Side-chain swaps in a nanobody against a GIY-YIG domain protein

The target is a GIY-YIG domain-containing protein from the Patescibacteria group, possibly just one domain of it.

Target sequence: MPRILTWSSLQLLESSIIDNLPQEAGVYRLSYKSADGPYYVFYVGQADNIRERLTQHLNGINTNPCVTTYIKNLKCYFVYTLIAESNLRKDIERTNYDHFKPKCNVQMPAGNFIDINYN

Starting nanobody: QVQLVESGGGLVQAGGSLRLSCAASGRTYGVFTMGWFRQAPGKERDIVAAINLILGTTYYADSVKGRFTISRDNAKNTVYLQMNSLKPEDTAVYYCNASFDFGFSFSGSDSWGQGTQVTVSS

The target site comprises helix residues C66, T69, Y70 and N73, strand residue Y32, and loop residues L74, K103, N105 and V106. Numbering runs sequentially along each chain, without an antibody scheme. All structures and binding effects here are computed, and none has been tested experimentally.

The binder starts with all three recognition loops engaged. In CDR1, the backbones of T28, Y29 and V31 hydrogen-bond to target K103, Y29 rests on target V106, and F32 sits against target C66, T69, Y70 and K103. In CDR2, I54 meets target Y32, Y70 and K103, and L55 touches target L74. In CDR3, F102 covers target T69, N73 and L74. Each variant makes swaps in the template, the best binder so far.

The first variant, V31→I with I54→Y, is far less likely to bind, by the model. No reliable pose emerges, so its contacts are unknown. Tyrosine may be too bulky where isoleucine fits against target Y32 and Y70, though either swap could be responsible.

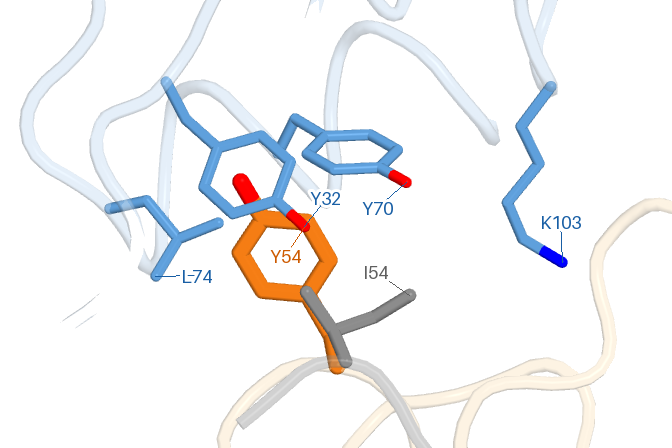
I54→Y is laid onto the template's pose near target Y32, Y70, L74 and K103, with the old side chain gray, the new orange and target residues blue. Each close-up shows one of several predicted models, with close polar atoms joined by dashes; the text follows the consensus of the predictions, so the two can differ.

Pairing F32→L with I54→L makes predicted binding much less likely. The model cannot place this binder with confidence. Both positions normally touch target Y70 and both remain hydrophobic, which suggests that shape matters as well as oiliness.

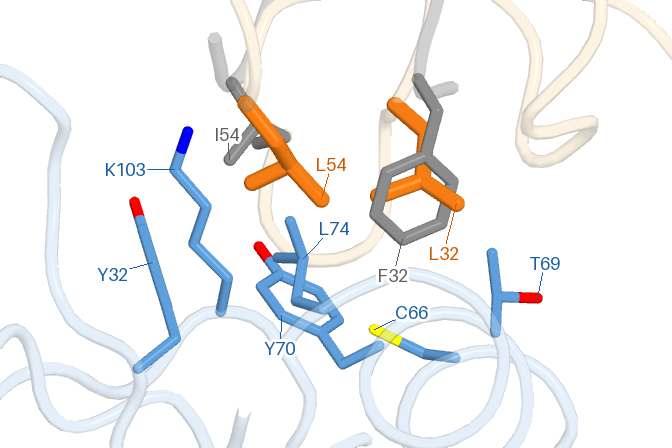
F32→L and I54→L appear with target Y32, C66, T69, Y70, L74 and K103.

With L55→S, F100→H and F102→Y, the model finds binding far less likely. The pose becomes uncertain. Binder F100 has no steady contact to lose, but L55 and F102 both touch target L74, which may suit more polar partners poorly.

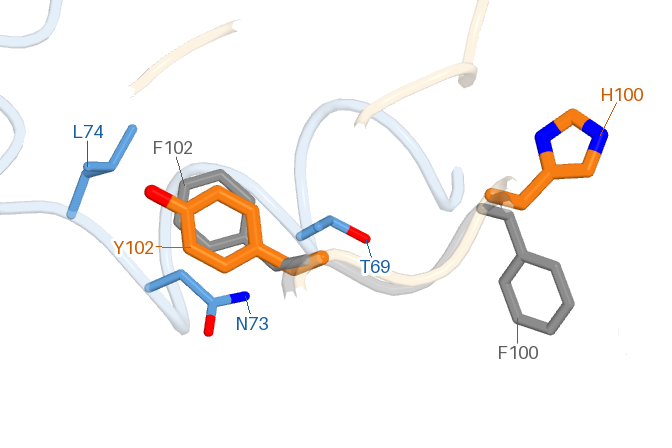
F102→Y and F100→H are shown with target T69, N73 and L74.

The variant carrying L55→Y and F102→H is much less likely to bind in the model. Again both neighbors of target L74 gain polar groups, which can be costly to bury, but no dependable structure confirms that explanation.

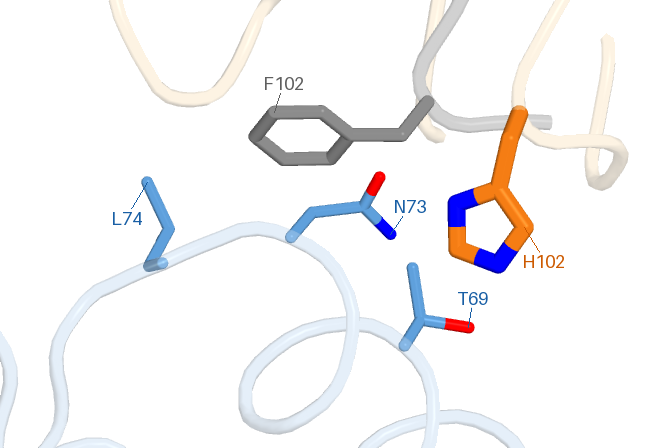
F102→H is overlaid on the template's pose beside target T69, N73 and L74.

Combining Y29→R, F32→Y and I54→R sharply lowers the computed likelihood of binding. No clear pose replaces the original packing. Arginine at 54 would bring positive charge near target K103, one plausible problem among three changes.

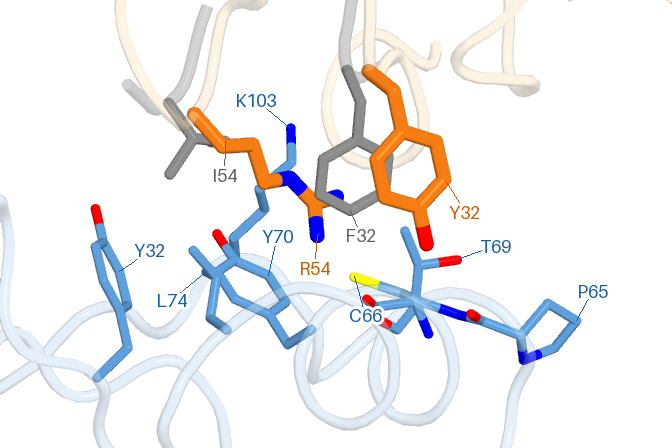
F32→Y and I54→R are laid onto the template's pose near target Y32, C66, Y70 and K103.

Y29→T with F102→W leaves the binder far less likely to bind, by the model. Its placement is unresolved. Threonine removes the ring resting on target V106, while tryptophan may overfill the space beside target T69, N73 and L74.

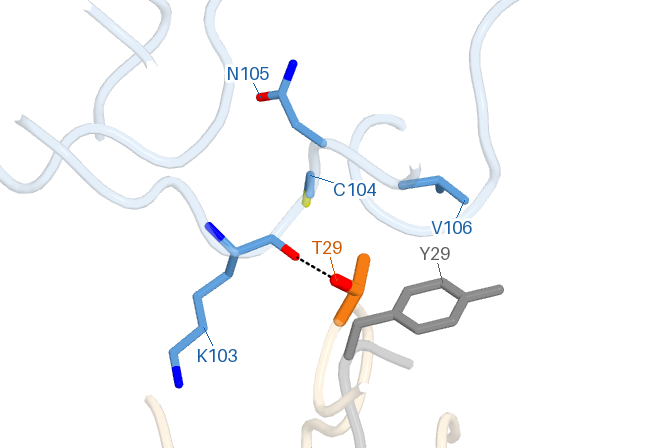
Y29→T is shown beside target K103, C104, N105 and V106.

For T28→Q, V31→L and F32→M together, predicted binding is much less likely. The model settles on no arrangement. Binder positions 28 and 31 bond through backbone atoms, which the swaps retain, so suspicion falls on losing the rigid F32 ring, although its effect is not isolated.

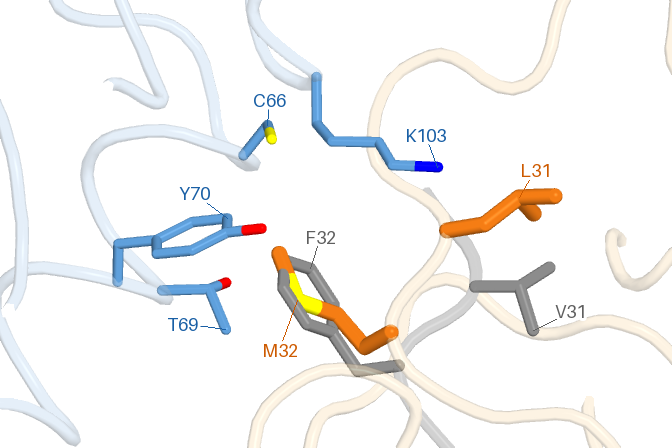
F32→M and V31→L appear with target C66, T69, Y70 and K103.

S99→D with F100→K is about as likely to bind as the template, by the model. Neither original residue contacts the target steadily; afterward, D99 still does not, and K100 only grazes target T69. Such peripheral positions seem to tolerate charge. The starting design remains the template.

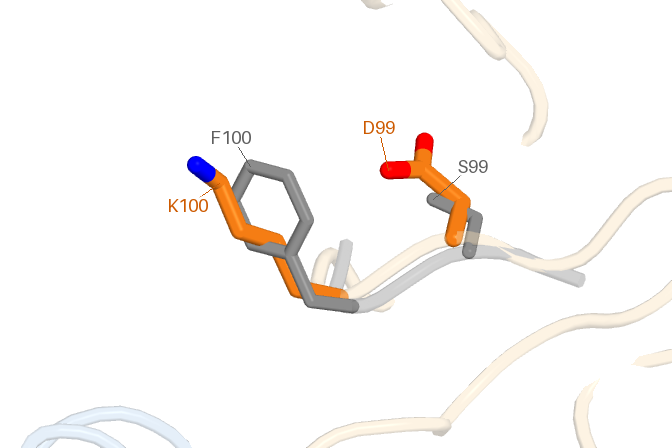
F100→K and S99→D are shown with no target residue close enough to draw.

The model rates F32→P, I54→V and L55→H together as far less likely to bind. It offers no trustworthy pose. Proline removes the aromatic surface and constrains the loop, valine shortens the reach toward target Y70, and histidine adds polarity near target L74; any could contribute.

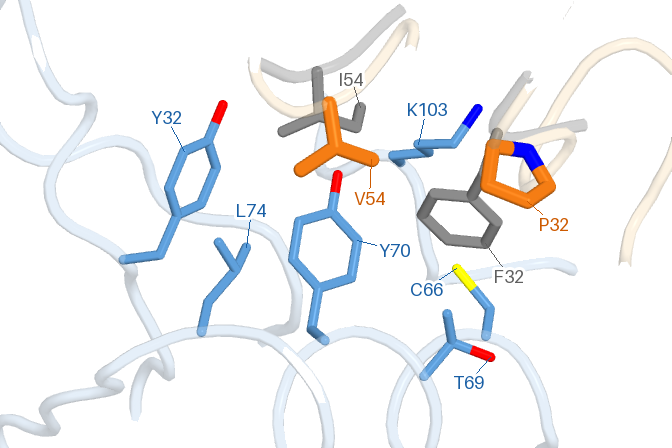
F32→P and I54→V are overlaid on the template's pose near target Y32, C66, Y70 and K103.

Y29→N, G30→D and G108→S make binding more likely, by the model. Binder N29 gives up tyrosine's packing on target V106 but keeps its backbone bond to target K103 and adds a hydrogen bond to that residue's backbone. A short amide is well suited to such pairing. Binder D30 brushes target C66, where glycine had no steady contact, and position 108 has none before or after. This variant becomes the template.

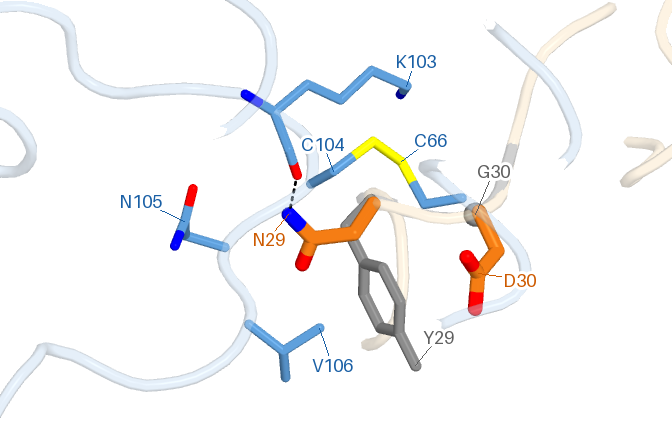
Y29→N and G30→D appear with target C66, K103, C104, N105 and V106.

Applying N29→Y and S108→G to this template makes predicted binding less likely. Tyrosine lies against target C66 and V106 but lacks the extra hydrogen bond. Since binder D30 stays, it alone seems insufficient for the previous gain. N29 is the likelier contributor, though S108 cannot be excluded, and the template keeps both.

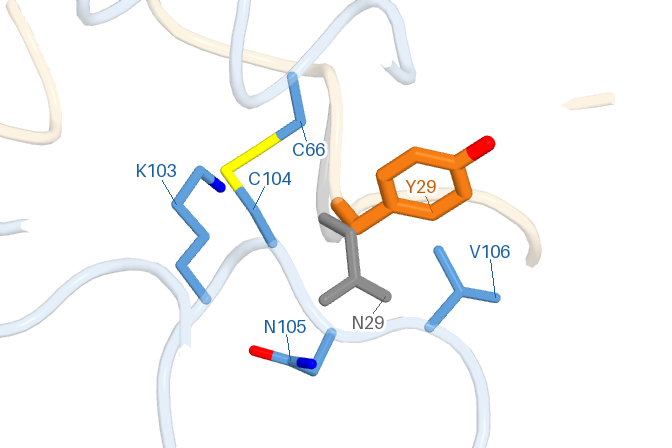
N29→Y is shown with target C66, K103, C104, N105 and V106.

With N29→E, D30→I and I54→E, the binder is far less likely to bind in the model. Binder E54 hydrogen-bonds to target Y32 and Y70 and forms a salt bridge with target K103. Meanwhile, binder E29 trades hydrogen bonds for packing on target C66, K103 and V106, and I30 makes no steady contact. The new bonds may not repay the cost of stripping water from glutamate, or the CDR1 losses may dominate.

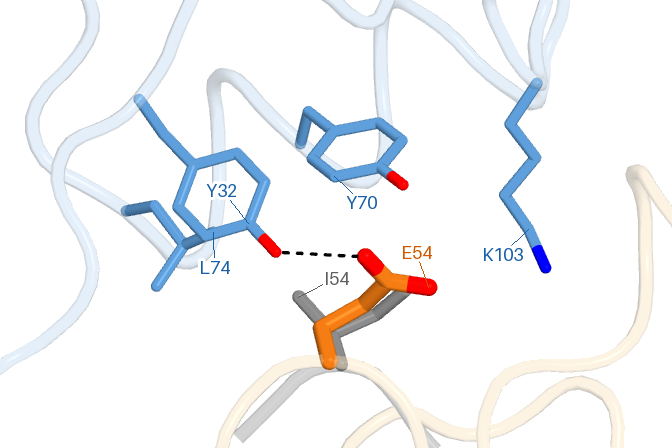
I54→E appears among target Y32, Y70, L74 and K103.

F32→Y plus F102→L greatly reduces the modeled likelihood of binding. No credible pose remains. Both phenylalanines border target T69, and adding a hydroxyl to one ring while removing the other may spoil that fit.

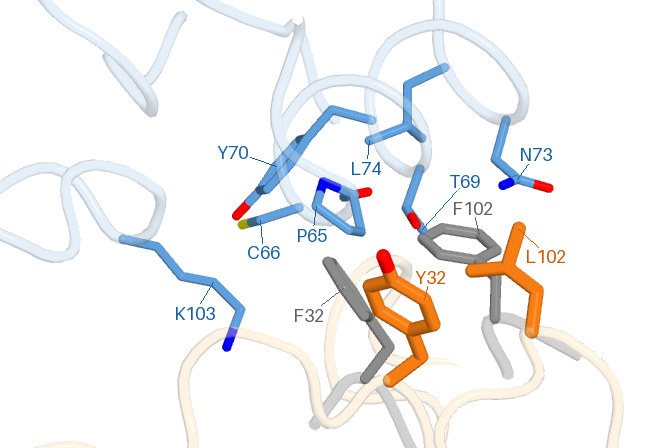
F32→Y and F102→L are laid onto the template's pose near target C66, T69, Y70, N73 and L74.

The variant with G103→K and S105→K is more likely to bind, by the model. Neither original residue touches the target steadily. The binder's new K103 just reaches target N73, while its K105 finds no lasting partner, so contacts do little to explain the gain. Both lysines join the template.

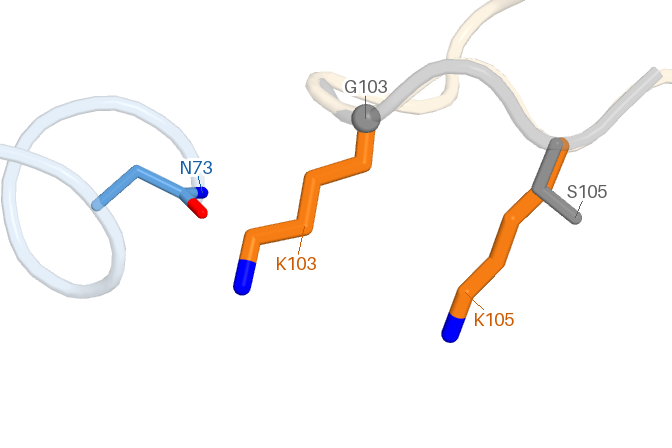
G103→K and S105→K are shown with target N73.

T28→S, N29→D and F102→Y together make computed binding far less likely. In the current template, binder N29 rests on target V106, without its earlier hydrogen bonds; the variant has no reliable pose to compare. As in the earlier F102→Y variant, a hydroxyl near target L74 is a possible but unproven liability.

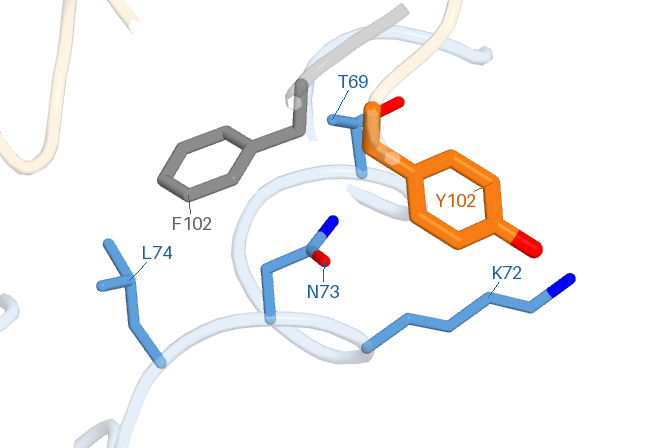
F102→Y appears beside target T69, K72, N73 and L74.

Given N29→R, I54→R and F102→N, the model judges binding much less likely. It cannot position the binder reliably. Charged or polar groups replace the hydrophobic side chains facing target Y70 and L74, plausibly disrupting two patches at once.

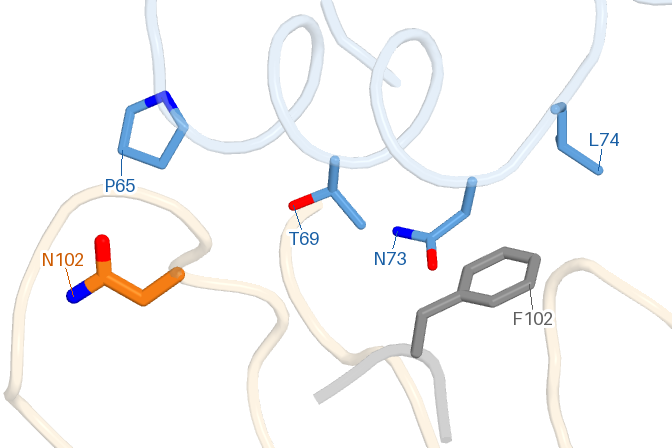
F102→N is overlaid on the template's pose near target P65, T69, N73 and L74.

The best design carries Y29→N, G30→D, G103→K, S105→K and G108→S. By the model it is far more likely to bind than the start, although confidence in its interface is only moderate.

Final sequence: QVQLVESGGGLVQAGGSLRLSCAASGRTNDVFTMGWFRQAPGKERDIVAAINLILGTTYYADSVKGRFTISRDNAKNTVYLQMNSLKPEDTAVYYCNASFDFKFKFSSSDSWGQGTQVTVSS

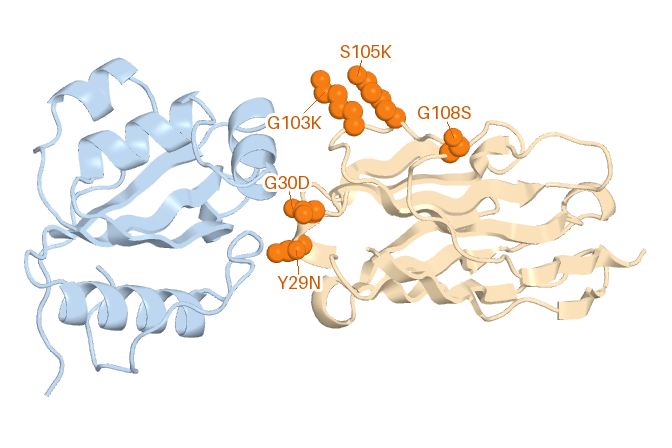
The final complex shows the target in pale blue and the binder in pale orange, with side chains changed from the start as orange spheres.

The predictions favor keeping three hydrophobic binder residues: F32 against target C66, T69, Y70 and K103; I54 against target Y32, Y70 and K103; and F102 against target T69, N73 and L74. Every variant altering any of them fares far worse, though always with multiple swaps. The backbones of binder T28 and V31 supply hydrogen bonds to target K103, while the case for L55 is weaker, since it drops out of the final contacts.

Around that core, the predictions favor a small amide at binder 29, alongside D30 and S108, and the lysine pair at binder 103 and 105. They argue for exploring the edges of the interface while avoiding charge, added polarity or even modest reshaping at the two phenylalanines and the isoleucine.